Researcher: A single tryptophan sits in a loop at this site on a bacterial dehydrogenase, among helices and an exposed strand edge. The target is: MRDAVETIVGAFGGLDVAIADVGINGVWAPIDDLKPAKWDETVAVNLRGTYLTLHLAVPYLKKAGEGVIIVVSSINGTRTFTTPGATAYSATKAAQLAMVQQLALELGKAGIRVNAICPGAIETNIDENTEQRGADESGIPVKWPEGDIPVSHGEPGTVDEVADAILFLASSKARHITGVPLWIDGGQGLLR

The starting minibinder, 63 residues long, is: EVQYQALETPKKRVVVIAQGDDDDDDDDDDDDDDDNRKRRRRFWKFQMKLMEKVFKLFKEFFR

Backbone model:
Amino acid sequence: MRDAVETIVGAFGGLDVAIADVGINGVWAPIDDLKPAKWDETVAVNLRGTYLTLHLAVPYLKKAGEGVIIVVSSINGTRTFTTPGATAYSATKAAQLAMVQQLALELGKAGIRVNAICPGAIETNIDENTEQRGADESGIPVKWPEGDIPVSHGEPGTVDEVADAILFLASSKARHITGVPLWIDGGQGLLR
Amino acid sequence: EVQYQALETPKKRVVVIAQGDDDDDDDDDDDDDDDNRKRRRRFWKFQMKLMEKVFKLFKEFFR
Repeated sequence: MRDAVETIVGAFGGLDVAIADVGINGVWAPIDDLKPAKWDETVAVNLRGTYLTLHLAVPYLKKAGEGVIIVVSSINGTRTFTTPGATAYSATKAAQLAMVQQLALELGKAGIRVNAICPGAIETNIDENTEQRGADESGIPVKWPEGDIPVSHGEPGTVDEVADAILFLASSKARHITGVPLWIDGGQGLLR
Repeated sequence: EVQYQALETPKKRVVVIAQGDDDDDDDDDDDDDDDNRKRRRRFWKFQMKLMEKVFKLFKEFFR
């Protein structure tokens, strides 16, 4: 029920920042093994869910006379294309970036900035990265001396680092920044 | 699963919308192996942790 968003935001009388953290990985499989229903599920959440989020938020951002939209995308589909089986996910994340660019132009006259953040590998503390059986069966090898995440020598980024980037984009320090992806990946996506 | 949370500070009114799959319903069919389930759980954990960290930062920065 979407009335929870309208109840909360309606009580504000307006909205200054909307953060769309919409997505699922869905099923990752070779394209000829990915069933249409699993493809449809990923598209419905990642793309339609993002659209619905913005559809609900934009009227309140306009009412405030200025605003910020931040869409959580990914390096997958926007910078990196080497992840095995991730075609549906990557397609939807590229589509989210396209939405960001189109809406940044259209909503700019209303004083609304629209940007994407595109995380790479981020540590979550719930599981070890040693769980992957057959993890590199169809992957493309990385041959960089500093490892596959150059800035951190292979260590994934942190949720705090992603949140810091979100704060920057939402602040007045980013008032001339709209319509761009901000890749937060330590260089991971450049190495493929 | 959709989570809608809002924060009001003296300077900013903020909403975070997190939508994903918490994978609590695991009557999954043959097409959904262990690797896919682990990725979904890890991804949902990231989304929830990000929401928490964003609200903490915004509350402090926009106080």

How do they meet?

Modeller: The binder's second strand pairs with the target's backbone from Asp16 to Gly23, while its helix reaches from target Trp28 to the helix bearing Val159 and Leu167. Structures and outcomes alike are computed, not measured.

Researcher: Taking that binder as the baseline, what do A6D, V14R, D35E and F46V do together?

Modeller: Predicted affinity falls steeply, and no reliable pose emerges. Binder Ala6, Val14 and Phe46 originally touch target Phe12, Val17 and Ile122, respectively. Charging or shrinking these hydrophobic contacts is plausibly costly, but no single replacement can be blamed.

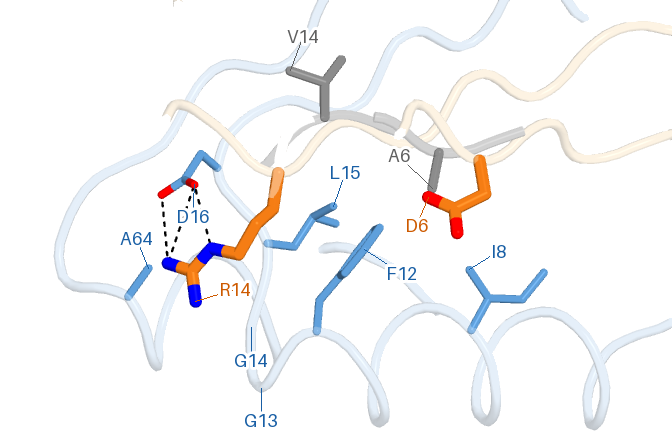
V14R and A6D near target Phe12, Asp16 and Ala64, with old side chains gray, new ones orange and target residues blue. Throughout, dashed lines are the polar contacts of just the one model drawn; a bond that most other predictions lack is treated as absent in the text.

Researcher: What about I17T, R42E, K45Y and K49W?

Modeller: They are predicted to be neutral. Binder Thr17 keeps the strand pairing and adds a hydrogen bond to target Thr53, while Trp49 spreads onto the target's Thr124 loop. Elsewhere, a backbone bond to target Asp21 disappears, so gains may offset losses.

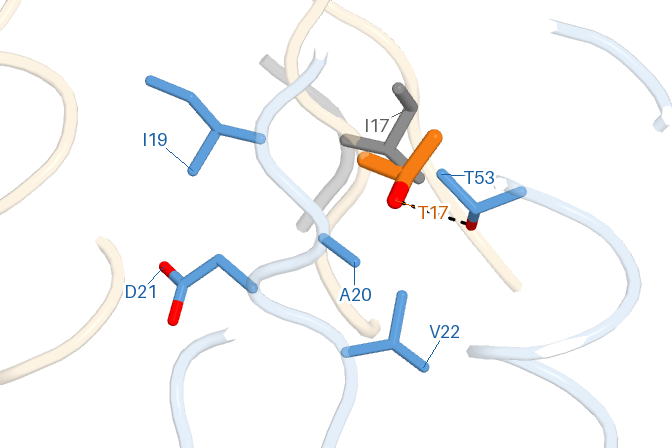
I17T beside target Ile19, Asp21 and Thr53.

Researcher: And L7M, D35E, F58Y and F61L?

Modeller: This design is far less likely to bind, by the model. Binder Phe58 covers target Val17, Ile166, Leu167 and Ala170, whereas Tyr58 retains only Leu167. Leu61 loses hold of that leucine too. A hydroxyl and a shorter side chain may suit this greasy patch poorly, though neither is tested alone.

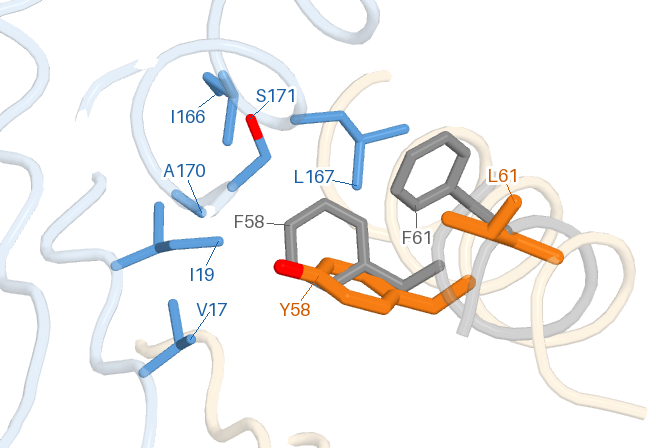
F58Y and F61L near target Val17, Ile166, Leu167 and Ala170.

Researcher: How do E8M, V15D, L50I and F62H fare?

Modeller: They are predicted to diminish binding severely, leaving the pose uncertain. In the baseline, binder Val15 rests against target Val9, Leu15 and Ala18, an unpromising place for a charge. Binder Leu50 and Phe62 also lie on the target's hydrophobic helix face, so several causes are possible.

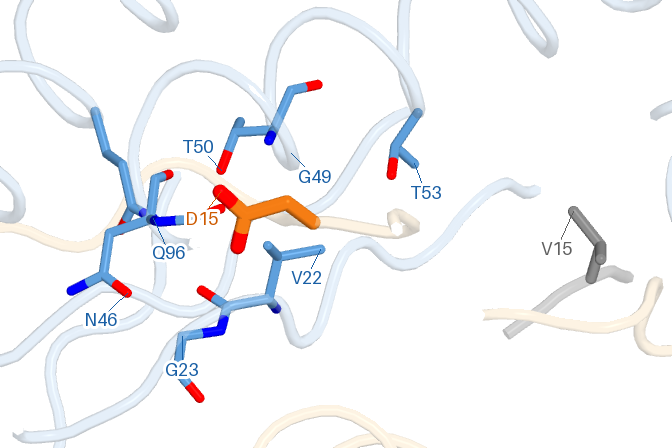
V15D overlaid on the baseline's pose, with target Val22, Val45 and Thr53 drawn.

Researcher: What does K49R do alone?

Modeller: Predicted affinity holds steady. Arginine keeps lysine's charge and long stem, and leans on target Val159 as before.

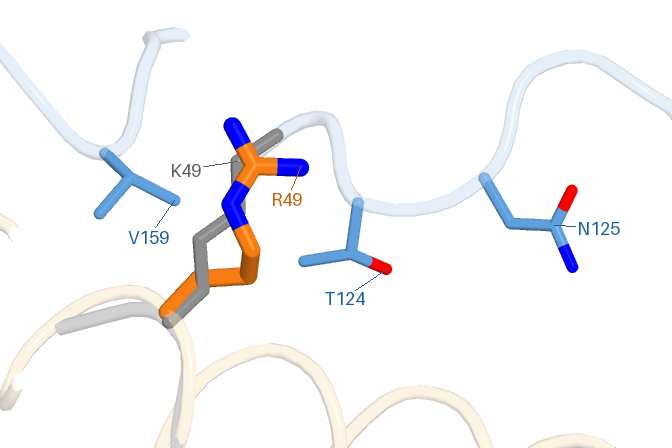
K49R beside target Thr124, Asn125 and Val159.

Researcher: And D31N with K45R?

Modeller: The pair is predicted to be neutral. Binder Asn31 trades a salt bridge with target Lys35 for hydrogen bonds to that loop's backbone, and binder Asp29 takes up the bridge, perhaps compensating. Arg45 gives up the lysine's contact with target Ile126.

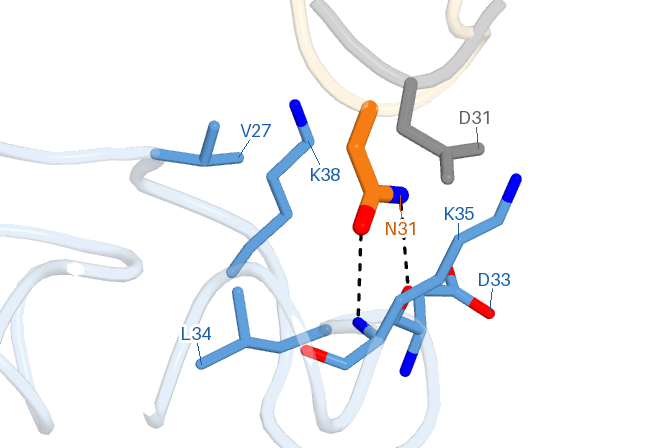
D31N near target Val27, Asp33 and Lys35.

Researcher: What happens with R39K and K49E?

Modeller: Binding is about as likely as before, by the model. Binder Lys39 keeps a hydrogen bond to target Asn25 but no longer lies against Trp28. Glu49 still touches target Val159 and gains hydrogen bonds to Asn125, so a positive charge seems unnecessary there.

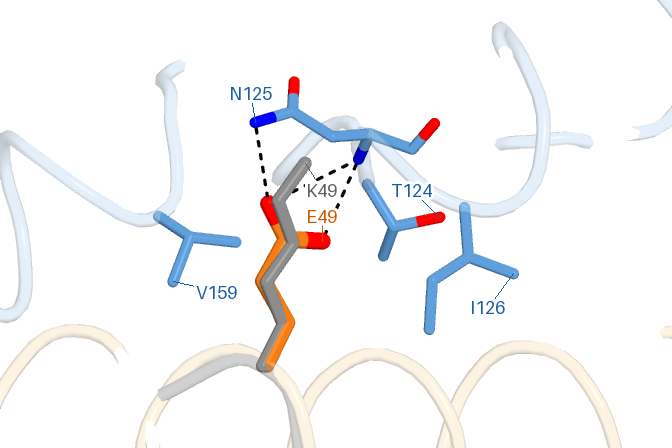
K49E beside target Thr124, Asn125 and Val159.

Researcher: Does D35S matter?

Modeller: Predicted affinity hardly moves. Binder Asp35 only grazes target Glu131 and Arg133, and serine makes no lasting contact, so there seems little to lose.

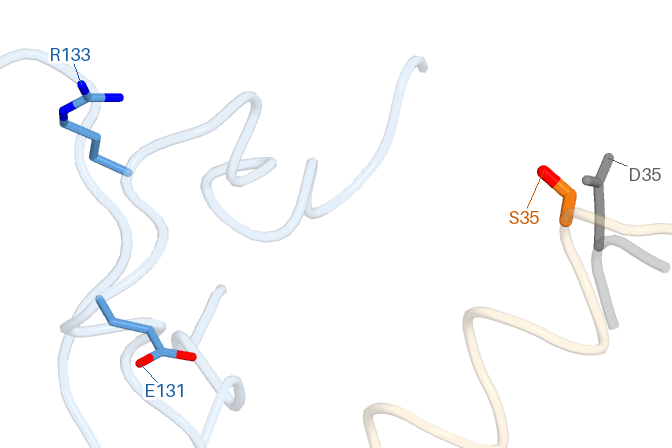
D35S near target Glu131 and Arg133.

Researcher: What about V16Y?

Modeller: It is predicted to boost binding, and this design becomes the baseline. Binder Val16 touches only target Ile19. Tyrosine keeps that contact and reaches target Asp21, forming a hydrogen bond. A hydrophobic ring with a polar tip probably suits this pairing of isoleucine and aspartate.

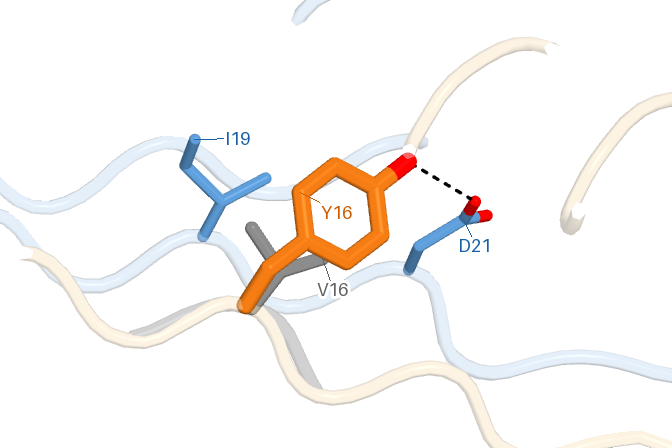
V16Y beside target Ile19 and Asp21.

Researcher: With Tyr16 in place, what does R42M do?

Modeller: This replacement is predicted to be neutral. Methionine merely brushes target Thr124, where arginine rests, suggesting that neither that contact nor the charge contributes much.

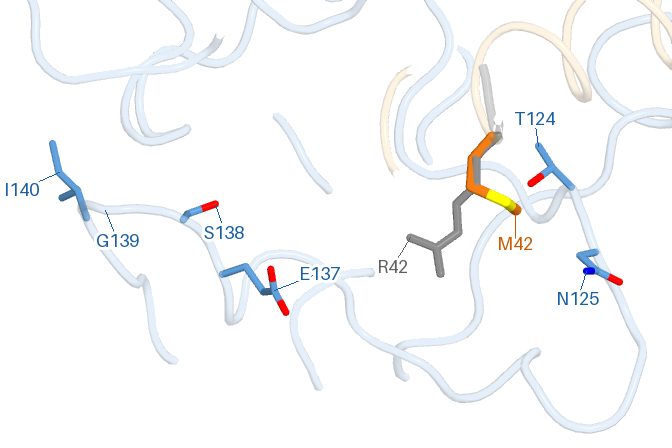
R42M near target Thr124, Asn125 and Gly139.

Researcher: And I17V, Q19R, R42L and F62T?

Modeller: Predicted affinity falls, so the baseline stays. Binder Val17 and Arg19 preserve their predecessors' contacts, and Leu42 only skims target Thr124. Small, polar Thr62 loses the phenylalanine's contact with target Leu167, while binder Phe58 shifts from Ile166 toward Val17. Poorer coverage of that patch is a possible cause, as is a charge beside target Val22 and Val45.

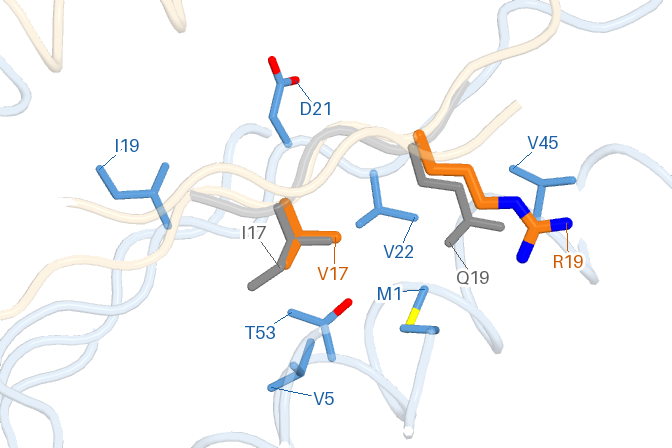
Q19R and I17V near target Val22, Val45 and Thr53.

Researcher: How about D31Q with R42Y?

Modeller: No appreciable change in binding is predicted. Binder Gln31 exchanges the salt bridge to target Lys35 for hydrogen bonds to the backbone, much as asparagine does. Tyr42 takes arginine's place against target Thr124.

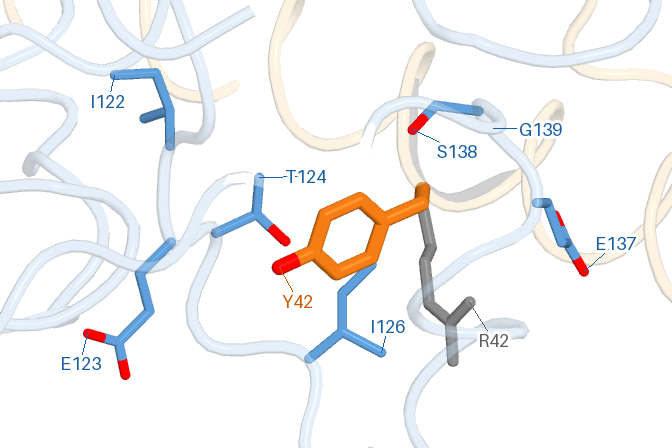
R42Y near target Ile122, Thr124 and Ile126.

Researcher: What do V15L and F43L bring?

Modeller: Together they are predicted to be beneficial, and both enter the baseline. Binder Leu15 keeps the strand pairing and target Val9 and Leu15, leaving Ala18 but reaching Val5. Binder Leu43 retains target Ile24 and Asn25 while losing Gly23 and Tyr89. The longer side chain at 15 may fill its hydrophobic space better, but the two effects cannot be separated.

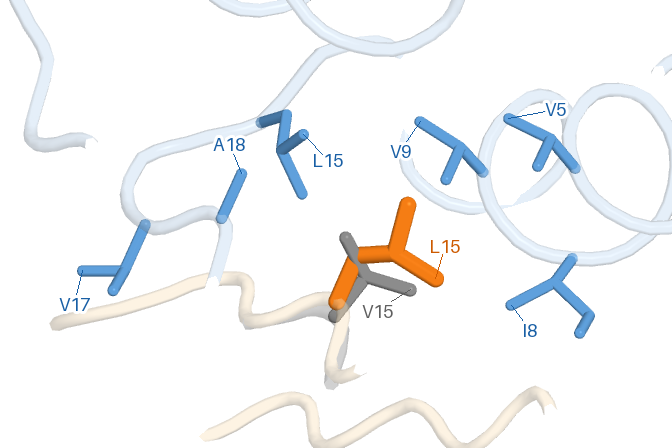
V15L among target Val5, Val9, Leu15 and Ala18.

Researcher: And I17V with K53R?

Modeller: Predicted affinity stays level. Binder Val17 maintains the backbone pairing and the contact with target Thr53. Arg53 preserves lysine's salt bridge to target Asp160, so either basic residue appears to serve.

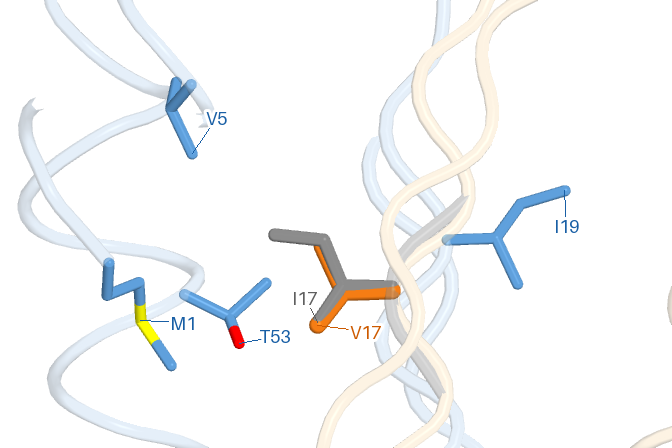
I17V near target Ile19 and Thr53.

Researcher: What about Y4V, A6G, A18V and N36D?

Modeller: Predicted affinity rises, and the baseline takes on all four. Binder Val4 gives up tyrosine's contacts with target Met1, keeps Ala4 and Val5, and gains Ile8. Gly6 largely withdraws from target Ile8 and Phe12. Val18 remains marginal, and Asp36 keeps the hydrogen bond to target Trp28's backbone. Smaller side chains may let the first strand settle differently, but the contacts don't clearly explain the gain.

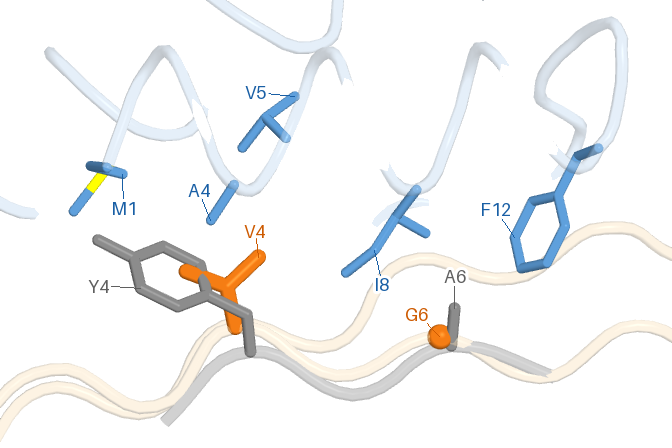
Y4V and A6G beside target Ala4, Val5, Ile8 and Phe12.

Researcher: Does K49R behave differently on this baseline?

Modeller: It is again predicted to be neutral. Both side chains touch target Val159 and hydrogen-bond to Thr124's backbone, and arginine's extra contact with Thr124 brings no evident benefit.

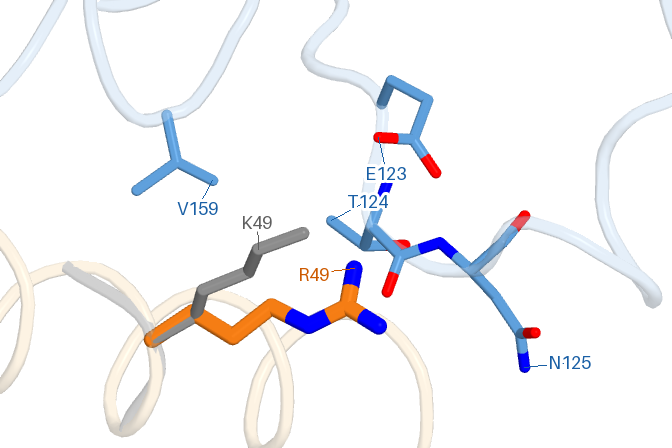
K49R beside target Glu123, Thr124 and Val159.

Researcher: Which design comes out best?

Modeller: The one carrying Y4V, A6G, V15L, Y16, A18V, N36D and F43L, with that tyrosine coming from V16Y. By the model, it is far more likely to bind than the start, and its interface is confidently predicted. Its sequence is: EVQVQGLETPKKRVLYIVQGDDDDDDDDDDDDDDDDRKRRRRLWKFQMKLMEKVFKLFKEFFR

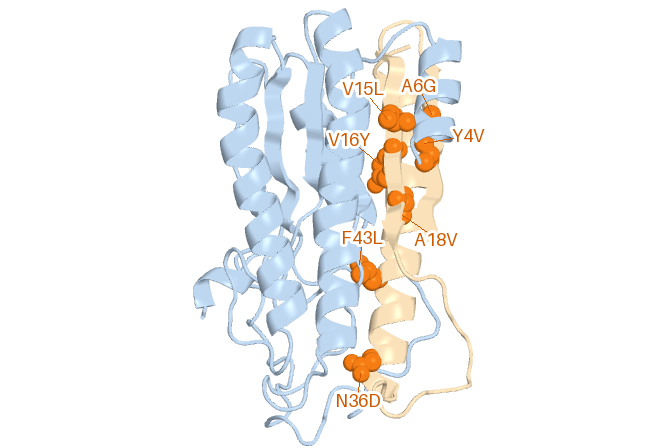
The final complex, with the target pale blue, the binder pale orange and side chains that differ from the start as orange spheres.

Researcher: So what does this target want from a binder?

Modeller: The predictions favor a strand, binder residues 13 to 19, paired with the target's exposed edge. It carries arginine at 13 for target Asp16, hydrophobic side chains at 14 and 15, and tyrosine at 16 for target Ile19 and Asp21. That tyrosine is the only gain traced to a single replacement.

They also favor a hydrophobic helix face, with binder Phe46, Leu50, Val54, Leu57, Phe58, Phe61 and Phe62 covering target Ile122 and the helix from Val159 to Ala170. A basic residue at 53 meets target Asp160. Leucine at 43 and small residues at 4 and 6 belong to successful combinations, while binder positions 31, 42 and 49 tolerate varied chemistry.

The changes to avoid appear to be charges at binder positions 6, 14 and 15, and smaller or more polar replacements for the phenylalanines at 46, 58, 61 and 62, although those warnings all rest on designs with several replacements at once.